The nanobody here covers a patch of beta strands, plus an adjoining stretch of helix and loop, on an alpha-L-arabinofuranosidase C-terminal domain-containing protein from Parabacteroides (the sequence may be just one domain). All structures are predicted, and every verdict on binding is computed from them, not measured.

Target: MEYEYTYQPVIRHYAVSGYDKQTNEVVIKLVNGENTPWNTSINLSNMKSVQSEGMQITLSGMDPDDENSYANPEKVVPVETVLKGIKPSFEMVCQPNSFTILRIPCER

Starting nanobody: QVQLQESGGGLVQAGGSLRLSCAASGNVSSINWMGWYRQAPGKEREFVAGIQNGVESYADSVKGRFTISRDNAKNTVYLQMNSLKPEDTAVYYCAAYDSSILRIYWGQGTQVTVSS

In silico complex, binder last:
Amino acid sequence: MEYEYTYQPVIRHYAVSGYDKQTNEVVIKLVNGENTPWNTSINLSNMKSVQSEGMQITLSGMDPDDENSYANPEKVVPVETVLKGIKPSFEMVCQPNSFTILRIPCER
Amino acid sequence: QVQLQESGGGLVQAGGSLRLSCAASGNVSSINWMGWYRQAPGKEREFVAGIQNGVESYADSVKGRFTISRDNAKNTVYLQMNSLKPEDTAVYYCAAYDSSILRIYWGQGTQVTVSS
Repeated sequence: MEYEYTYQPVIRHYAVSGYDKQTNEVVIKLVNGENTPWNTSINLSNMKSVQSEGMQITLSGMDPDDENSYANPEKVVPVETVLKGIKPSFEMVCQPNSFTILRIPCER
Repeated sequence: QVQLQESGGGLVQAGGSLRLSCAASGNVSSINWMGWYRQAPGKEREFVAGIQNGVESYADSVKGRFTISRDNAKNTVYLQMNSLKPEDTAVYYCAAYDSSILRIYWGQGTQVTVSS
């Protein structure tokens, strides 16, 4: 092991969001690296409006312990579903070992 | 954006074979996963096969009969469908996942009809 400072701890939960001005959507990326469900809260209360339906894409089968996880293969099946019942503040559950993308129509 | 064009669908007898193709065009540099879904009348769209970095995934119902492959230079994915059954009758949709913008692109679909 040559470069000690390059070690990163495994991130158990990770969330980042951005706004897509071309589509007027908030795009939220949620990573659950644990073997248990992750309850998370989404807060869009600072938006002028939030639609009640959006899209969820779930990628499962990621292996956070595999150094070559980019070649992580058999279980990566994108599943796209309609996310219903969206309110400006809501909770959701991220599946174990998953990557979840939300696209929620909103006005900023 | 990305456009997907399927071809190769049609009518075939049970036990026969078809080969589907899907060409991706446009801004394809971030397309790292491509695959096939299908939708029979009155049913939800279901996963058939996918490929990422040369690694293939299949729905249980098609394992051993269908083979997915990809030509990265042409950004084209293929689905070889052998030993076709009437329950394989559906509209087959090509899909591509763009990891840079976190979006799935869909083709318009190609009809596959397997007569008994």

Numbering runs sequentially along each chain, with no antibody scheme. Substitutions are always in the binder, and each variant is built on and compared with the template, the best design so far.

## Variant 1: Q52R+Y97W

Q52 in CDR2 grazes target N72 and V76, while Y97 in CDR3 rests on target L59 and I101. The change is predicted to help, giving a new template.

R52 reaches target E74, and W97 adds target I57 and P78, though binder L102 leaves target V27. Charge complementarity, wider hydrophobic coverage or both could explain the gain.

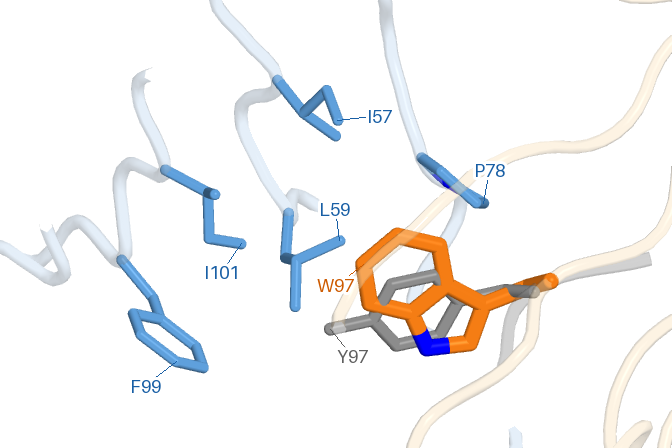
Y97W beside target I57, L59, P78 and I101, with the old side chain gray, the new one orange and target residues blue. These views use one predicted model apiece and draw its polar contacts as dashes; the text counts only contacts that most of the models share.

## Variant 2: V55F+L102P

V55 in CDR2 touches target E74. L102 in CDR3 contacts target K29 and I101 and makes a backbone hydrogen bond to target R103. With both substituted, predicted binding declines, and the template stays.

No reliable pose emerges. Proline lacks an amide hydrogen and restricts the backbone, which may disturb that pairing, but F55 could also be responsible.

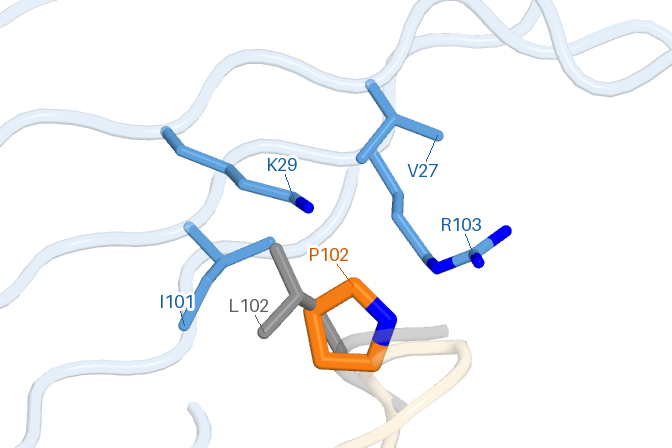
L102P with target V27, K29, I101 and R103.

## Variant 3: W33L+R52E

W33 in CDR1 lies against target P78, and R52 against target E74. After these substitutions, the binder is expected to bind far more loosely, so both are dropped.

Its placement is uncertain. Plausibly, leucine misses the ring's stacking on proline, and E52 repels target E74.

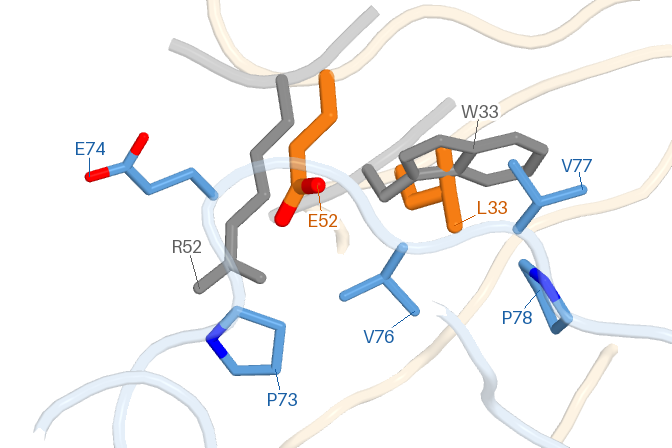
W33L and R52E with target P73, E74, V76, V77 and P78.

## Variant 4: R103H+I104T

In CDR3, binder R103 only brushes target T23 and R103, whereas I104 sits against target I57, P78 and E80. The change seems to hurt predicted binding badly and is discarded.

There is no dependable complex to inspect. I suspect the smaller, polar T104 covers those residues poorly, though H103 is not cleared.

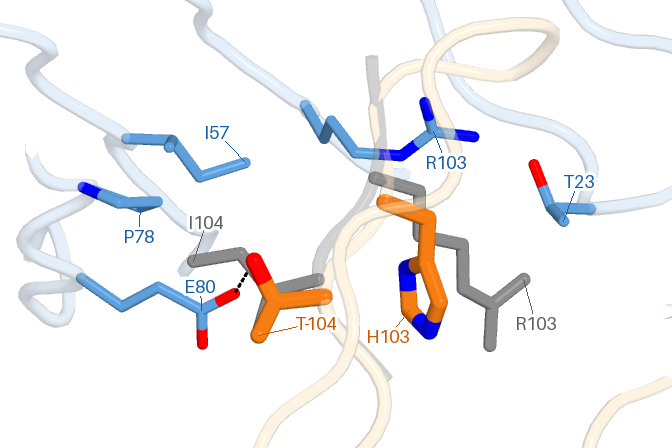
R103H and I104T with target T23, I57, P78, E80 and R103.

## Variant 5: L102F+R103Y

L102 contacts target K29, I101 and R103, while binder R103 makes only glancing contact. When both aromatics enter the template, predicted binding falls sharply, so neither stays.

The model cannot settle on a pose. Neighboring rings may be too bulky for this stretch of CDR3.

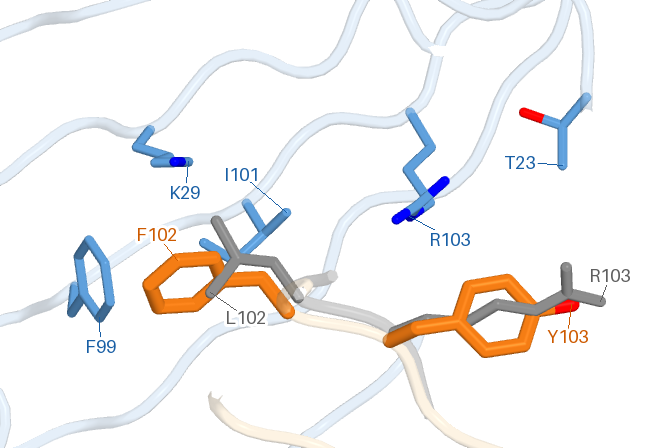
L102F and R103Y with target T23, K29, F99, I101 and R103.

## Variant 6: W33Y+I104Q

W33 and I104 both touch target P78, and I104 also meets target I57 and E80. After the swap, the binder is expected to hold far more weakly, and the template stands.

The pose is unresolved. Both substitutions bring polar groups toward a largely hydrophobic surface, a possible cause.

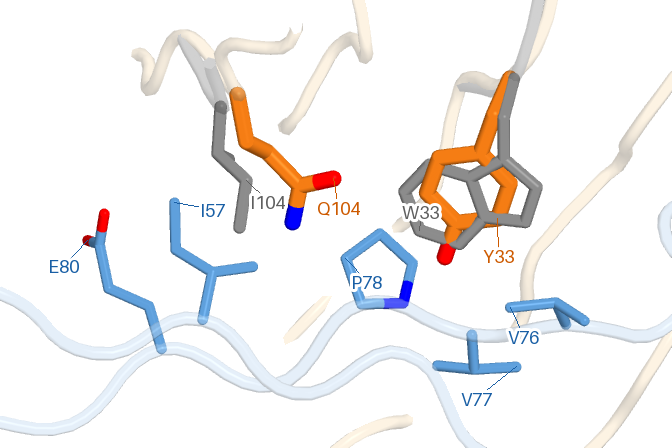
W33Y and I104Q, with the variant laid onto the earlier design's pose, near target I57, V76, V77, P78 and E80.

## Variant 7: Y58M+W97F

Y58 in CDR2 has no consistent target contact, while W97 covers target I57, L59, P78 and I101. This change helps in the prediction and becomes the template.

M58 also stays off the target. F97 keeps all but P78, which binder I104 also leaves. Binder L102 regains target V27, and binder Q1 hydrogen-bonds to target Q22. The smaller ring may let CDR3 settle better, though M58 could act indirectly.

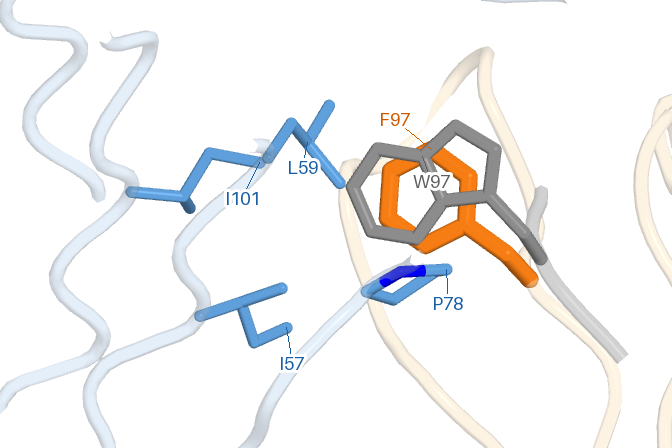
W97F with target I57, L59, P78 and I101.

## Variant 8: L102I+R103K

L102 contacts target V27, K29 and I101 and bonds through its backbone to target R103, which binder R103 also leans on. With these substitutions, modelled binding declines steeply, and both are rejected.

No trustworthy pose comes back, so contacts cannot explain why such conservative swaps cost so much.

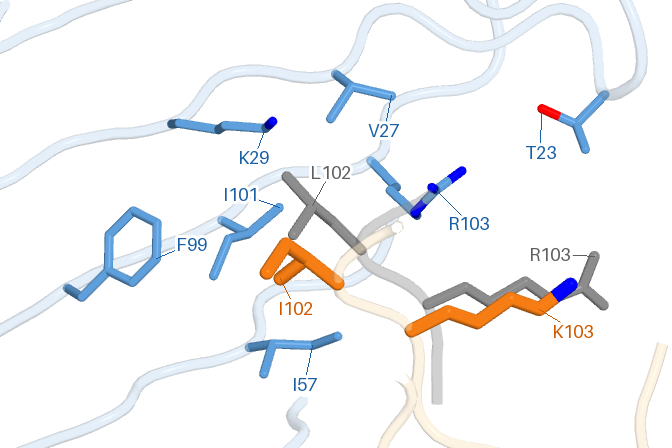
L102I and R103K with target V27, K29, I101 and R103.

## Variant 9: V28T+W33F

In CDR1, V28 makes no lasting contact and W33 rests on target P78. After V28T+W33F, the binder is predicted to bind tighter, and both carry forward.

T28 makes no steady contact either, but F33 touches target V77 as well as P78. Binder R52 gains a hydrogen bond to the target V76 backbone, and binder I104 recovers target P78. A compact, nonpolar ring probably suits this loop, although its effect is not isolated.

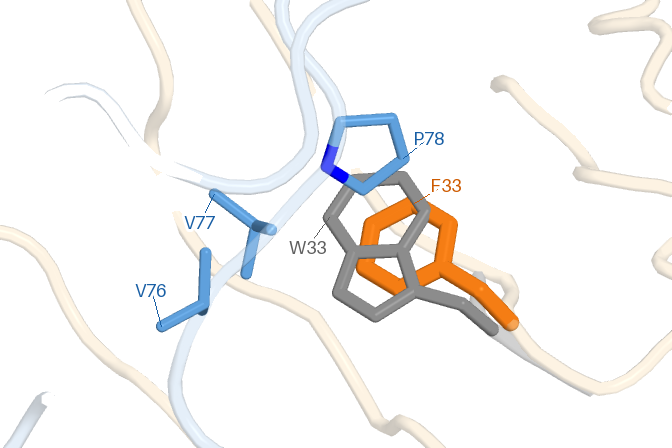
W33F with target V76, V77 and P78.

## Variant 10: N53S+I101P

N53 in CDR2 touches target E74, and binder I101 in CDR3 makes a backbone hydrogen bond to target R103. The change looks very damaging in the prediction and is not kept.

S53 loses its contact. P101 retains the bond, but the binder's and target's R103 now sit close together. Repulsion and the lost contact may both contribute.

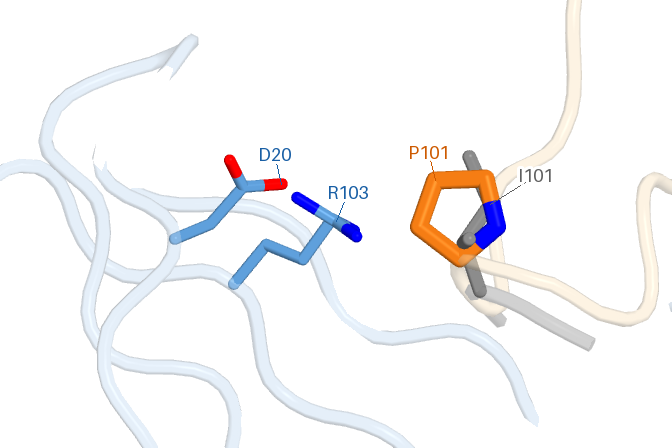
I101P with target D20 and R103.

## Variant 11: F33Y+F97D

F33 covers target V77 and P78, and F97 covers target I57, L59 and I101. When both are replaced, predicted binding drops heavily, so the phenylalanines stay.

Y33 keeps only P78, and D97 merely skims that proline. Binder I101 loses its backbone bond, binder I104 leaves target E80, and the two R103 side chains approach each other. Aspartate is presumably a poor partner for the aliphatic patch.

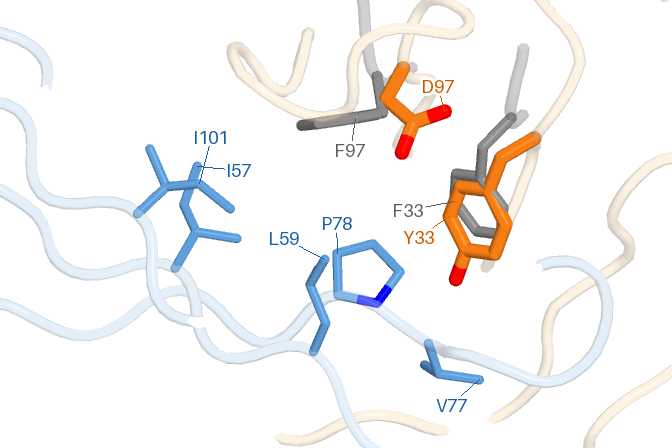
F33Y and F97D with target I57, L59, V77, P78 and I101.

## Variant 12: L102F+R103K

L102 touches target V27, K29 and I101, and binder R103 lies against target R103. After this pair, the binder is expected to bind much more loosely, leaving the template unchanged.

F102 keeps the backbone bond to target R103 and its other contacts except V27. K103 only grazes target T23, I57 and R103. Poorer packing may contribute, but these modest differences hardly explain so large a drop.

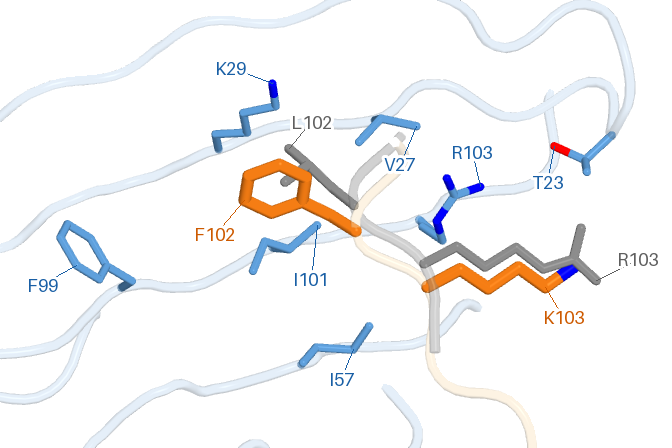
L102F and R103K with target V27, K29, I101 and R103.

## Variant 13: R52K+R103G

R52 touches target E74 and hydrogen-bonds to the target V76 backbone, while binder R103 contacts target R103. The change is predicted to hurt severely and is set aside.

K52 keeps E74 but loses the bond, and G103 hardly reaches the target. The missing bond, or a CDR3 loosened by glycine, could be the cause.

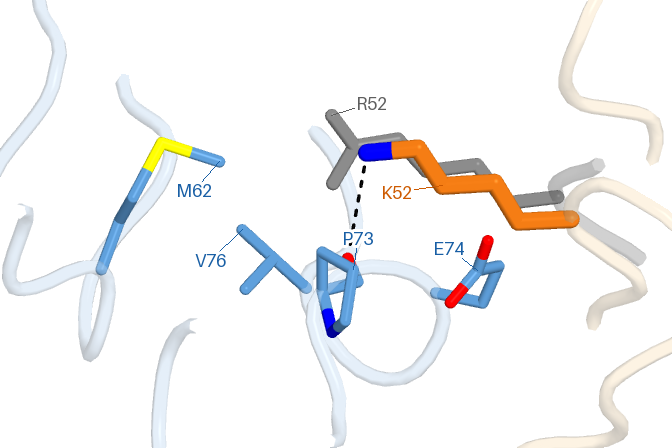
R52K with target M62, P73, E74 and V76.

## Variant 14: L102V+R103E

L102 sits on target V27, K29 and I101, its backbone bonded to target R103, which binder R103 also touches. When both are substituted, predicted binding improves, making this the template.

The pose shifts. E103 forms a salt bridge with target K29, and V102 contacts target K29, F99 and I101. The backbones of binder I101 and V102 now bond to target K29 instead of R103. Binder R45, in the framework, forms a salt bridge with target E80, which loses its contact with binder I104 and its hydrogen bond with binder W106. Binder R52 adds a bond to the target S60 backbone, and binder F97 reaches target F99.

An acid probably suits this basic corner, where histidine, tyrosine, lysine and glycine offer no opposite charge. Valine may also help the loop move, and the two effects cannot be separated.

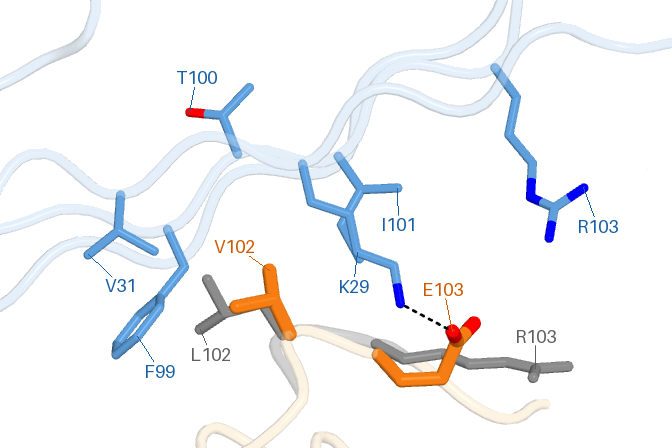
L102V and R103E, with the old binder laid onto the new pose, near target K29, F99, I101 and R103.

## Variant 15: F33L+S99G

F33 lies on target V77 and P78, and binder S99 in CDR3 on target F99. After these substitutions, expected binding is far weaker, so neither is retained.

No clear pose results. As in variant 3, leucine may be an inadequate stand-in for a ring, and glycine could loosen CDR3.

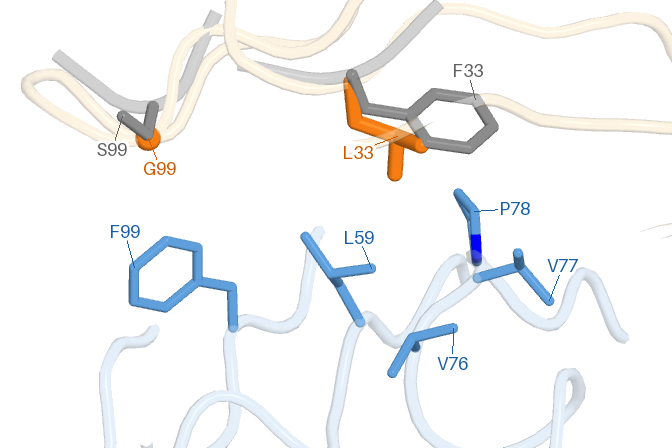
F33L and S99G with target V76, V77, P78 and F99.

## Variant 16: I101T+V102K

Binder I101 and V102 both make backbone bonds to target K29, and V102 also touches target F99 and I101. The change seems very costly to predicted binding, and the template holds.

The docking is uncertain. K102 would put a positive charge beside target K29 and hydrophobic neighbors, a likely mismatch, though T101 may share the blame.

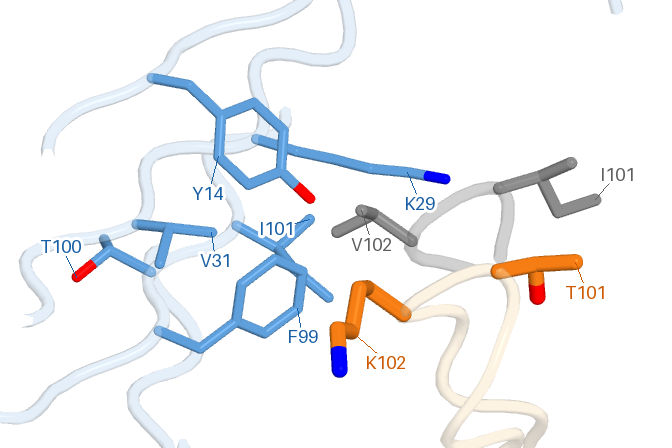
I101T and V102K with target K29, V31, F99 and I101.

## Variant 17: N32K+R52K

N32 in CDR1 skims target L59. R52 contacts target L59 and V76 and hydrogen-bonds to the target S60 and V76 backbones. With both lysines introduced, predicted binding declines, and they are not adopted.

K32 brushes target L59, M62 and F99, while K52 keeps arginine's contacts, so no lost interaction explains the result. A charge near those hydrophobic residues may be unfavorable.

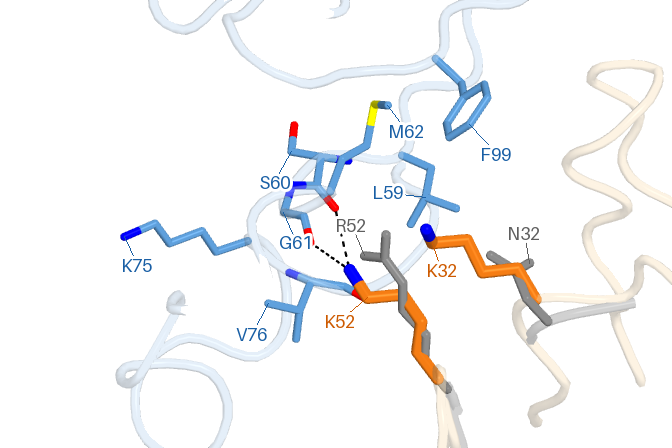
N32K and R52K with target L59, S60, M62, V76 and F99.

## The overall best and what the target wants

Variant 14 is the best design, with a confidently modelled interface and much better predicted binding than the start. It carries V28T+W33F+Q52R+Y58M+Y97F+L102V+R103E.

Final sequence: QVQLQESGGGLVQAGGSLRLSCAASGNTSSINFMGWYRQAPGKEREFVAGIRNGVESMADSVKGRFTISRDNAKNTVYLQMNSLKPEDTAVYYCAAFDSSIVEIYWGQGTQVTVSS

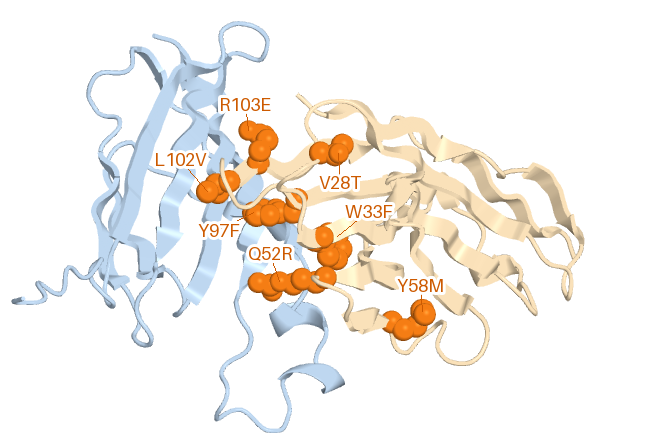
The whole final complex, with the target pale blue, the binder pale orange and side chains that differ from the start as orange spheres.

Substitutions always came in pairs, so single-position preferences are inferences. The predictions favor a hydrophobic center: binder F33 on target V77 and P78, binder F97 on target L59, P78 and F99, and binder I104 on target I57, P78 and I101. Binder V102 adds a compact nonpolar side chain and, with binder I101, backbone bonds to target K29.

Around that center, they favor an acid at binder 103 for target K29, binder R45 for target E80, and arginine at binder 52 for the target S60 and V76 backbones. Framework Y37, F47 and W106 also contact the target but were never varied.

The predictions argue against leucine or tyrosine at binder 33, lysine or glutamate at 52, aspartate at 97, proline at 101 or 102, phenylalanine or lysine at 102, and polar side chains at 104.